Student: How can one small protein satisfy a site that combines a strand's exposed backbone, hydrophobic helix faces and charges of both signs? The target is a winged helix-turn-helix domain-containing protein from Desulfobulbaceae.

Its sequence is: MKKLRSSCMVPPECCVVIEMEKGARLGFRKAVLLQEIEALGSVKQAARVSKIEHSHAQELIREMNRCFTKPLVSYPQVAAPDDHASLTPYGAQMVSTYWKQFEPIWLSILEERARHY

The starting 93-residue minibinder is: EKYVYIALSEEQFKEALEIIKKVGSKDVEIVSKEDVVKDSDDFEEFEGKDVTILRIRLNTEKGKKILKKILKKIFKKEDSEFGFSLLKKFINR

In silico complex, binder last:
């Protein structure tokens, strides 16, 4: 069985990975997942919007929390019913930094597409 | 210092080479897919695909220019409705 990536085309923006600290990186899908966790407060909901499996989203979060010097995602101290989660201040900073690197390019692309629609 | 990694298909890489040759910058390197995969699963989406990975210095002006040129070239032909709709959601400024 192939992972979720085999069922969809790789978007051009997904080809970009930024090294945020030595040995710790964010790609487009990780950045979107984190941003949706912040917006929705739920890993399950964020995974759905990000079009990845819930278990894979949990795996990505574990990797990010291990590879970065500070955790990016935190869970409630009580057992995590309903899959509640939030970003740490460091996690929010990493997401913001990721988008700031691409913001001028993305705005230019969005403006061009708006002219066609 | 600070790097960005770009995974390119064969077609995309041929176009990126044209940009790199014209600029002639040492701020862009081809790196081993094996090496970057062992350090991160950020490239797992490209597992089993024939991709070339570039590492570009993000903290130099030449590196930023090369990155911008390559991304603009890639996005003009390869926009995805999924990625584009997410971009509109997060960058509507």
């Amino acid at each position: 069985m192939k992972k979720l990536r085999s069922s969809c085309m790789v978007p051009p923006e997904c080809c970009v990975v930024i090294e945020m600290e030595k040995g710790a990186r964010l790609g487009f899908r990780k950045a979107v997942l984190l941003q949706e966790i912040e917006a929705l407060g739920s890993v399950k909901q964020a995974a759905r919007v990000s079009k990845i499996e819930h278990s894979h989203a949990q795996e990505l979060i574990r990797e990010m929390n291990r590879c970065f010097t500070k955790p990016l995602v935190s869970y409630p101290q009580v057992a995590a019913p309903d899959d509640h989660a939030s970003l740490t201040p460091y996690g929010a900073q990493m997401v913001s930094t990721y988008w700031k690197q691409f913001e001028p390019i993305w705005l230019s692309i969005l403006e061009e597409r708006a002219r066609h629609y | 210092e600070k790097y960005v990694y770009i995974a390119l298909s064969e077609e995309q890489f041929k176009e990126a080479l044209e940009i790199i040759k014209k600029v002639g910058s040492k701020d862009v390197e081809i790196v081993s897919k094996e090496d970057v995969v062992k350090d991160s699963d950020d490239f797992e989406e490209f597992e089993g695909k024939d991709v070339t990975i570039l590492r570009i210095r993000l903290n130099t002006e030449k590196g930023k220019k090369i990155l911008k040129k390559i991304l603009k070239k890639i996005f003009k032909k390869e926009d995805s409705e999924f990625g584009f709709s997410l971009l509109k959601k997060f960058i509507n400024r």

Tutor: The binder pairs its first strand with the target's strand, brings an acidic loop to basic residues, and rests two helices on hydrophobic surface. All structures here are predicted, and the binding outcomes are computed from them, not measured.

Student: Does Glu45→Ile with Asp79→Lys strengthen binding to the target?

Tutor: No, predicted binding stays about the same. These binder loop positions give up salt bridges to target Arg29 and Arg113, while Ile45 finds target Val10. Neither bridge seems essential.

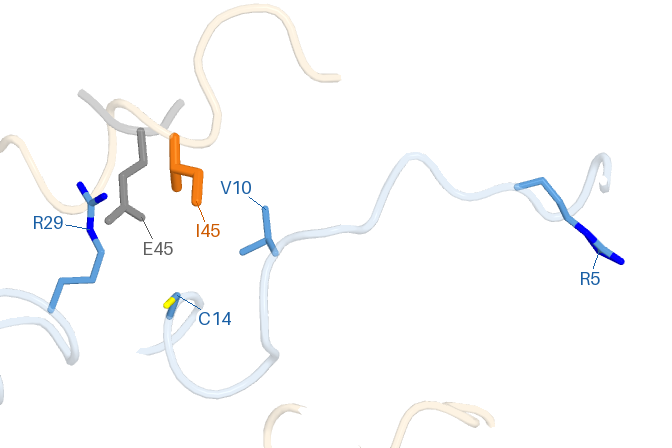
Glu45→Ile, with the old side chain gray, the new one orange, and target residues including Val10 and Arg29 blue. Throughout, dashed lines are the polar contacts of just the one model drawn; only those that persist from model to model count as bonds in the text.

Student: What is your best estimate for Ser40→Tyr with Leu58→Tyr: does it strengthen, weaken or preserve binding?

Tutor: Preserves it, by this estimate. Tyr40 leans on target Arg25, which serine only grazes, and Tyr58 extends its strand's contact from target Gln101 to Ile18 and Phe102. Losses elsewhere may offset this.

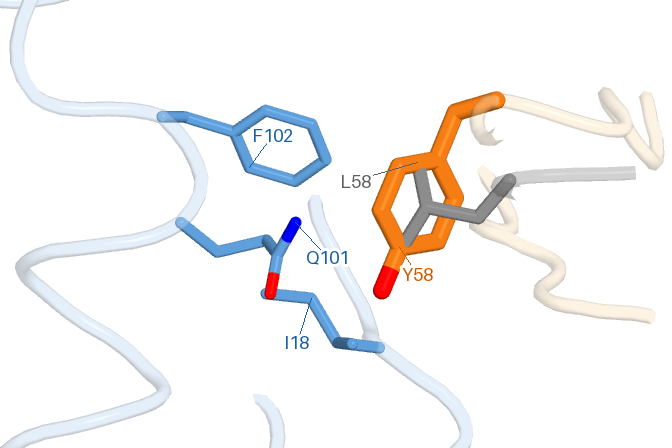
Leu58→Tyr with target Ile18, Gln101 and Phe102.

Student: Is Glu81→Tyr with Lys89→Thr likely to strengthen binding?

Tutor: No, the prediction is neutral. Binder loop position 81 has no lasting contact either way, and position 89, in the third helix, loses only a glancing touch on target Glu36.

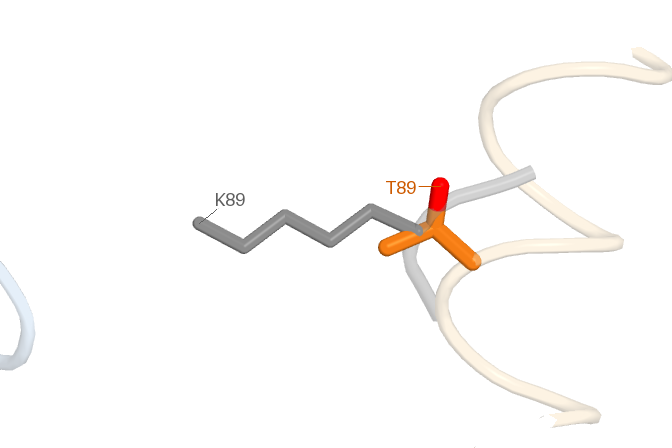
Lys89→Thr, with the old binder overlaid on the new pose and no target residue near enough to draw.

Student: True or false: Asp41→Gln with Glu45→Tyr changes binding very little.

Tutor: True, as modelled. Gln41 replaces a like-charge encounter with target Glu63 by a hydrogen bond, while Tyr45 trades the salt bridge to target Arg29 for a hydrogen bond. The effects may cancel.

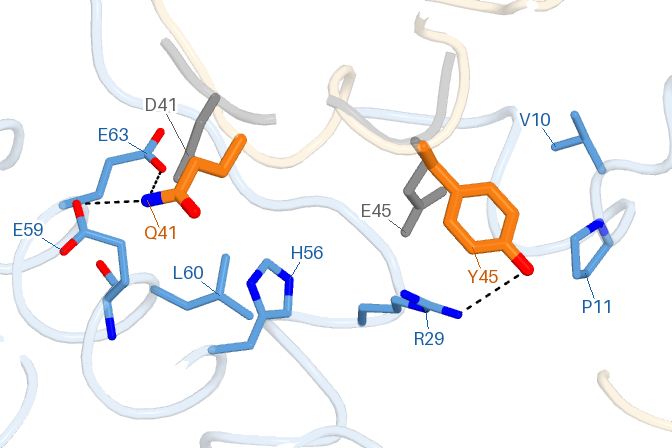
Asp41→Gln and Glu45→Tyr with target Pro11, Arg29, Leu60 and Glu63.

Student: True or false: the variant with Phe75→Arg and Leu87→Ala would outperform the best design so far.

Tutor: False, it is predicted to underperform. In the binder's second helix, Phe75 covers target Pro12, Trp106 and Ile109, whereas arginine finds no stable partner. Ala87 still reaches target Trp106 but loses Trp99. Poorer hydrophobic coverage at either position could be responsible.

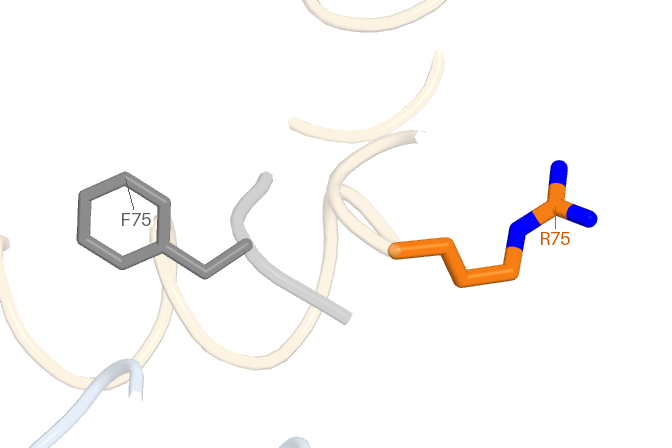
Phe75→Arg, with the old binder overlaid on the new pose and no target residue near enough to draw.

Student: Does Glu44→Arg with Phe75→Met strengthen binding?

Tutor: No, computed binding is about level. Arg44 drops the hydrogen bond to target His56, while Met75 keeps target Trp106 and Ile109 covered. Position 75 apparently tolerates a hydrophobic side chain without a ring.

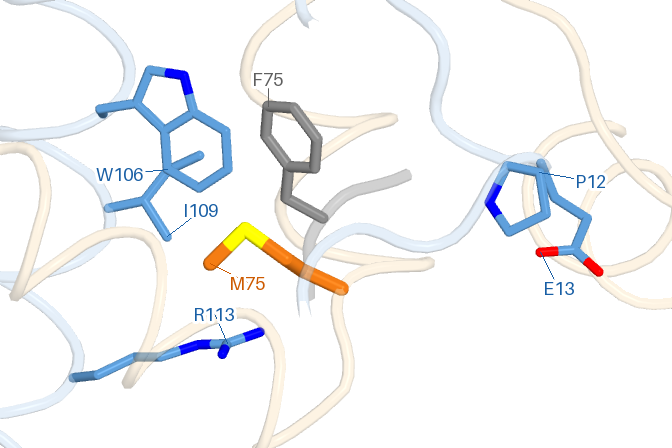
Phe75→Met with target Trp106, Ile109 and Arg113.

Student: Would you estimate that Leu8→Arg with Glu11→Asp strengthens, weakens or preserves binding?

Tutor: Strengthens it greatly, by this estimate. Arg8, on the binder's first strand, lies against target Cys15, where leucine makes no lasting contact. Position 11, in the first helix, stays off the interface. These contacts hardly explain so large a gain. Both changes carry forward, and this variant replaces the start as the best design so far.

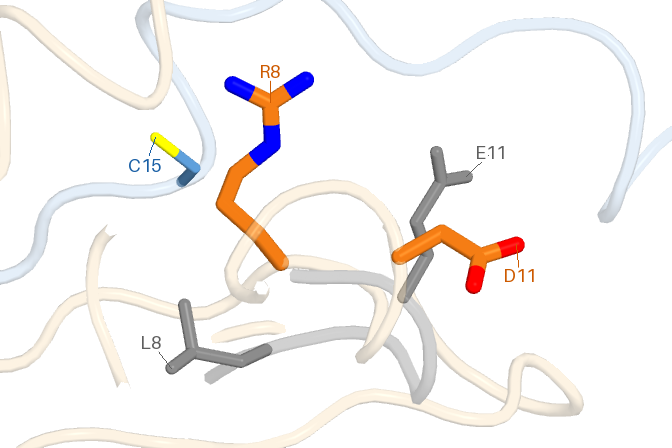
Leu8→Arg and Glu11→Asp with target Cys15.

Student: Is Lys2→Tyr with Ile6→Arg likely to strengthen binding?

Tutor: No, it is expected to weaken it. The strand pairing slips by one residue: binder positions 2, 4 and 6 take over the backbone hydrogen bonds to target Glu19, Val17 and Cys15 from positions 3, 5 and 7. That register presumably fits less well.

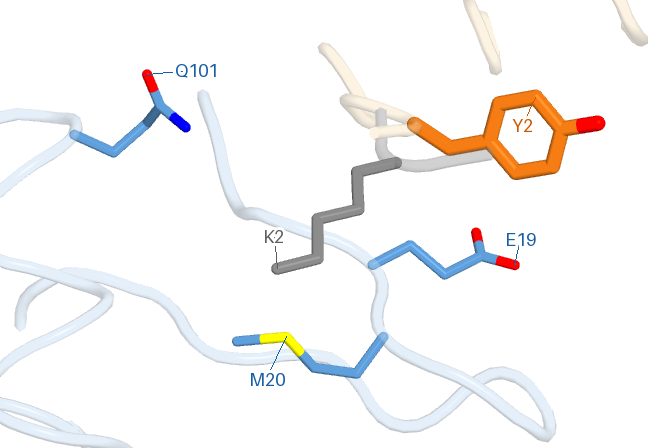
Lys2→Tyr with target Glu19, Met20 and Gln101.

Student: True or false: Phe43→Leu with Leu71→Phe makes little difference.

Tutor: False; predicted binding deteriorates sharply. Leu43 loses the loop's hold on target Val17. Phe71 spreads from target Ile105 onto Val16, Phe102, Trp106 and Ile109, yet more contact need not mean a better fit. The lost loop anchor or crowding by the new ring could be the cause.

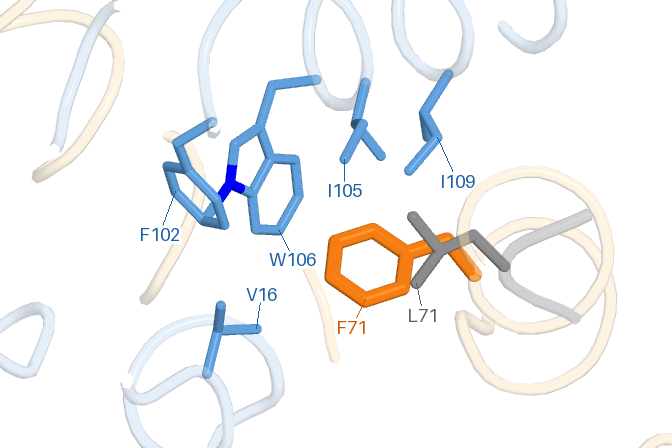
Leu71→Phe with target Val16, Phe102, Ile105, Trp106 and Ile109.

Student: True or false: the variant with Lys2→Leu and Tyr5→His would outperform the best design so far.

Tutor: True, it is predicted to bind better. Leu2 settles against target Ile18 and Gln101, where lysine only skims the surface. His5 keeps tyrosine's backbone bond to target Val17 and adds a hydrogen bond to Glu19. The pose shifts, and binder Arg55 forms a salt bridge with that glutamate. Nonpolar packing and polar pairing may both help, and both changes carry forward.

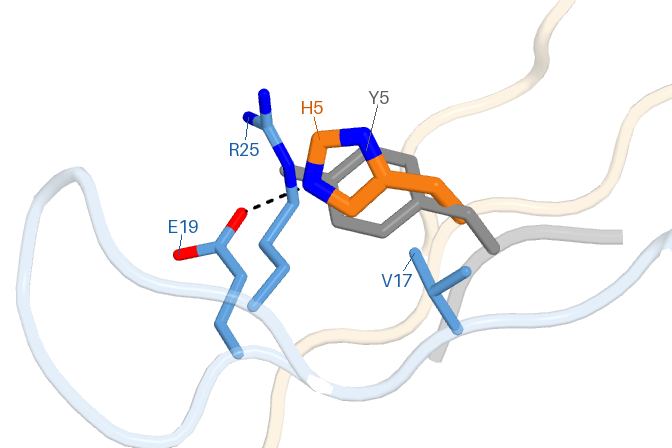
Tyr5→His with target Val17, Glu19 and Arg25.

Student: Does Glu44→Asp with Leu67→Pro strengthen binding?

Tutor: No, modelled binding gets much weaker. Asp44 loses target His56, Pro67 loses target Phe102 and Ile105, and the pose moves. Since the Arg44 variant tolerates losing that histidine, suspicion falls on proline, which may distort the binder's second helix.

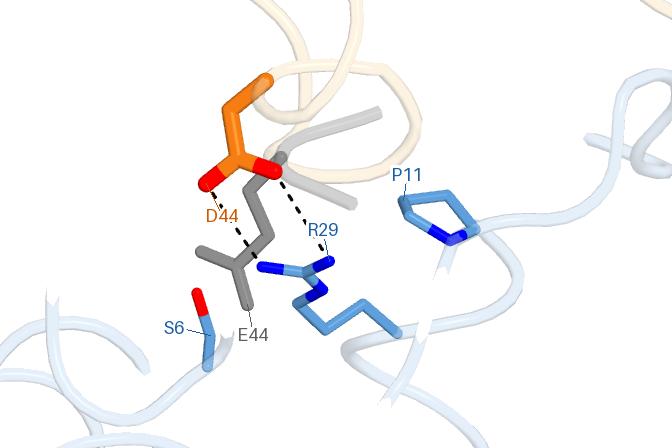
Glu44→Asp with target Ser6, Pro11 and Arg29, the old binder overlaid on the new pose.

Student: What is your estimate for Arg8→Pro with Lys49→Glu: stronger, weaker or unchanged?

Tutor: Far weaker, by this estimate. Pro8 gives up arginine's contacts with target Pro12 and Cys15, and Glu49 loses lysine's loop contact with target Val10. Proline lacks a backbone amide hydrogen and may also disturb the pairing strand.

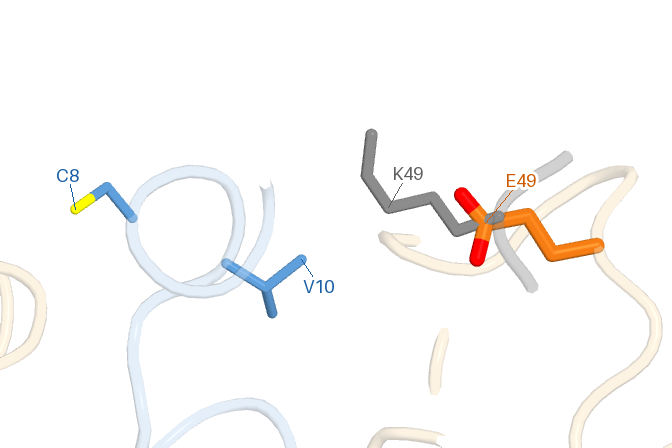
Lys49→Glu with target Cys8 and Val10.

Student: Is Leu2→Gln with Glu44→Met likely to strengthen binding?

Tutor: No, probably neutral, according to the prediction. Gln2 retains target Ile18 and hydrogen-bonds to Gln101, apparently an adequate substitute for leucine. Met44 only brushes target His56, so that hydrogen bond again looks dispensable.

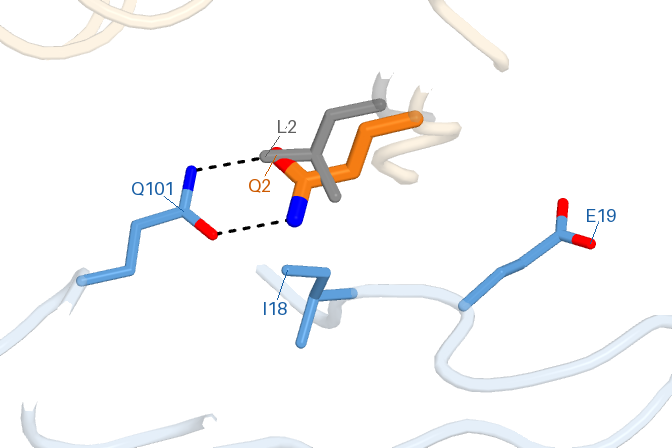
Leu2→Gln with target Ile18, Glu19 and Gln101.

Student: True or false: Ile6→Lys with Phe84→Leu changes binding very little.

Tutor: False; computed binding deteriorates severely. The variant cannot be placed reliably, so its contacts are unknown. Beforehand, Ile6 rests on target Val16, and Phe84 reaches from a loop to target Pro12, Trp106, Ile109, Leu110 and Arg113. Burying a charge or removing that ring could each be costly.

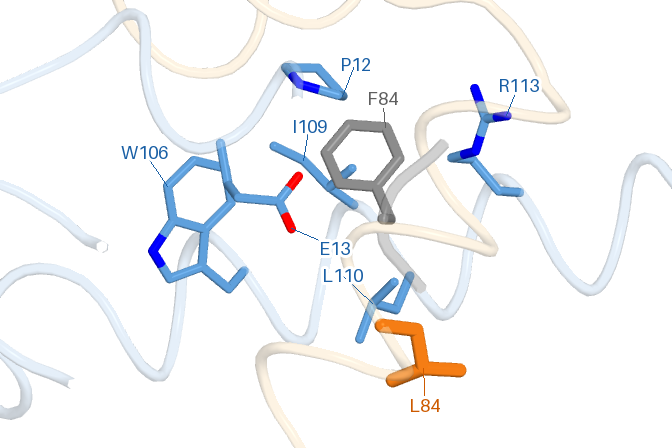
Phe84→Leu with target Pro12, Trp106, Ile109, Leu110 and Arg113, the variant overlaid on the earlier pose.

Student: True or false: the variant with Arg55→Glu and Leu87→Trp would outperform the best design so far.

Tutor: False, it is expected to underperform. On the binder's third strand, Glu55 turns the salt bridge with target Glu19 into a like-charge pairing. Trp87 keeps target Leu110 but loses Glu13, Phe28 and Trp106. Repulsion and excess bulk are both plausible causes.

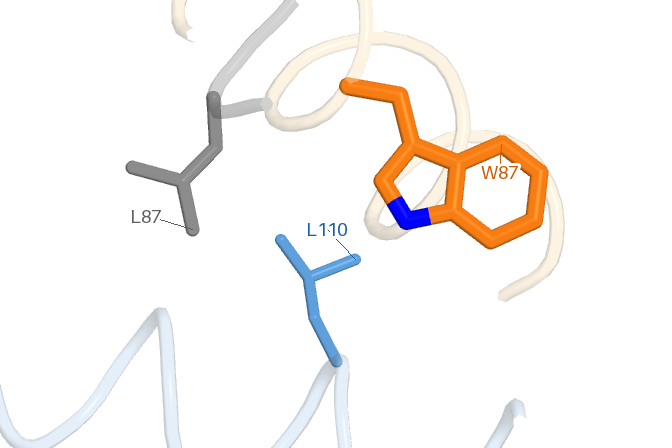
Leu87→Trp with target Leu110, the old binder overlaid on the new pose.

Student: Does Arg8→His with Lys72→Phe strengthen binding?

Tutor: No, predicted binding gets weaker. His8 lets go of target Pro12 and Cys15. Phe72, in the second helix, still touches target Ile109 and Glu112, but cannot supply lysine's hydrogen bond to Ser108 or salt bridge to Glu112. Either loss may matter.

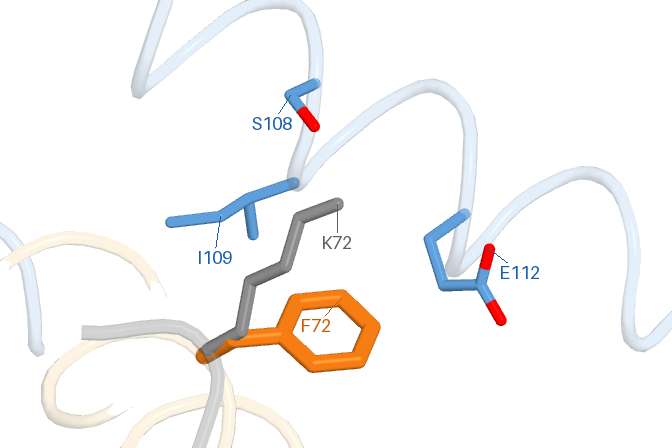
Lys72→Phe with target Ser108, Ile109 and Glu112.

Student: Would you estimate that Asp39→Trp with Glu81→Met strengthens, weakens or preserves binding?

Tutor: Preserves it, by this estimate. Trp39 makes fuller contact with target Arg25 than aspartate does, and position 81 still has no steady partner. As with binder Tyr40, an extra loop ring against this arginine seems to add little.

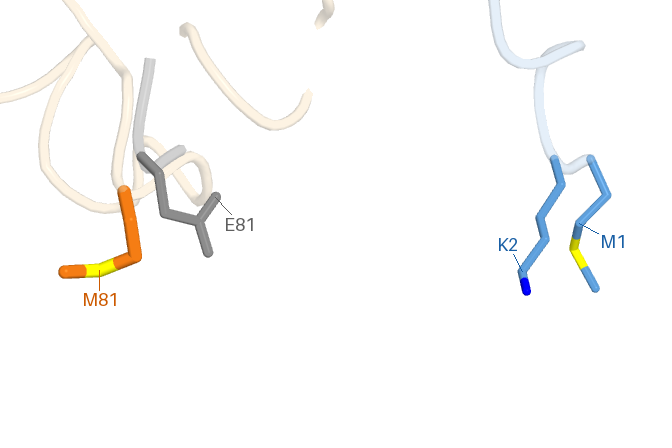
Glu81→Met with target Met1 and Lys2.

Student: Which design comes out best overall?

Tutor: The one carrying Lys2→Leu, Tyr5→His, Leu8→Arg and Glu11→Asp. It is predicted to bind far better than the start, with a confidently modelled interface.

Its sequence is: ELYVHIARSEDQFKEALEIIKKVGSKDVEIVSKEDVVKDSDDFEEFEGKDVTILRIRLNTEKGKKILKKILKKIFKKEDSEFGFSLLKKFINR

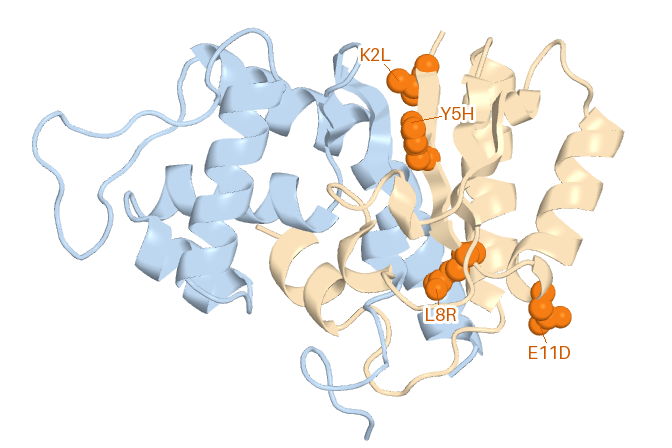
The final complex, with the target pale blue, the binder pale orange, and side chains that differ from the start as orange spheres.

Student: So what does this target want from a binder?

Tutor: The predictions favor a strand whose positions 3, 5 and 7 pair with target Glu19, Val17 and Cys15. Along it, they favor leucine or glutamine at 2, histidine at 5, isoleucine at 6 and arginine at 8, though paired changes leave individual credit uncertain.

They also favor well-fitted hydrophobic side chains: binder Phe43 on target Val17, and binder Leu67, Phe75, Phe84 and Leu87 along the target helix bearing Trp106, with methionine tolerated at 75. Positive charges at binder 55 and 72 complement target Glu19 and Glu112.

They disfavor variants with proline in the pairing strand or second helix, positive charge at binder 6 or 75, an acid at 55, or a much smaller or larger residue at 87. Adding aromatic rings to the loops at 39, 40, 45 or 81 brings no evident predicted gain.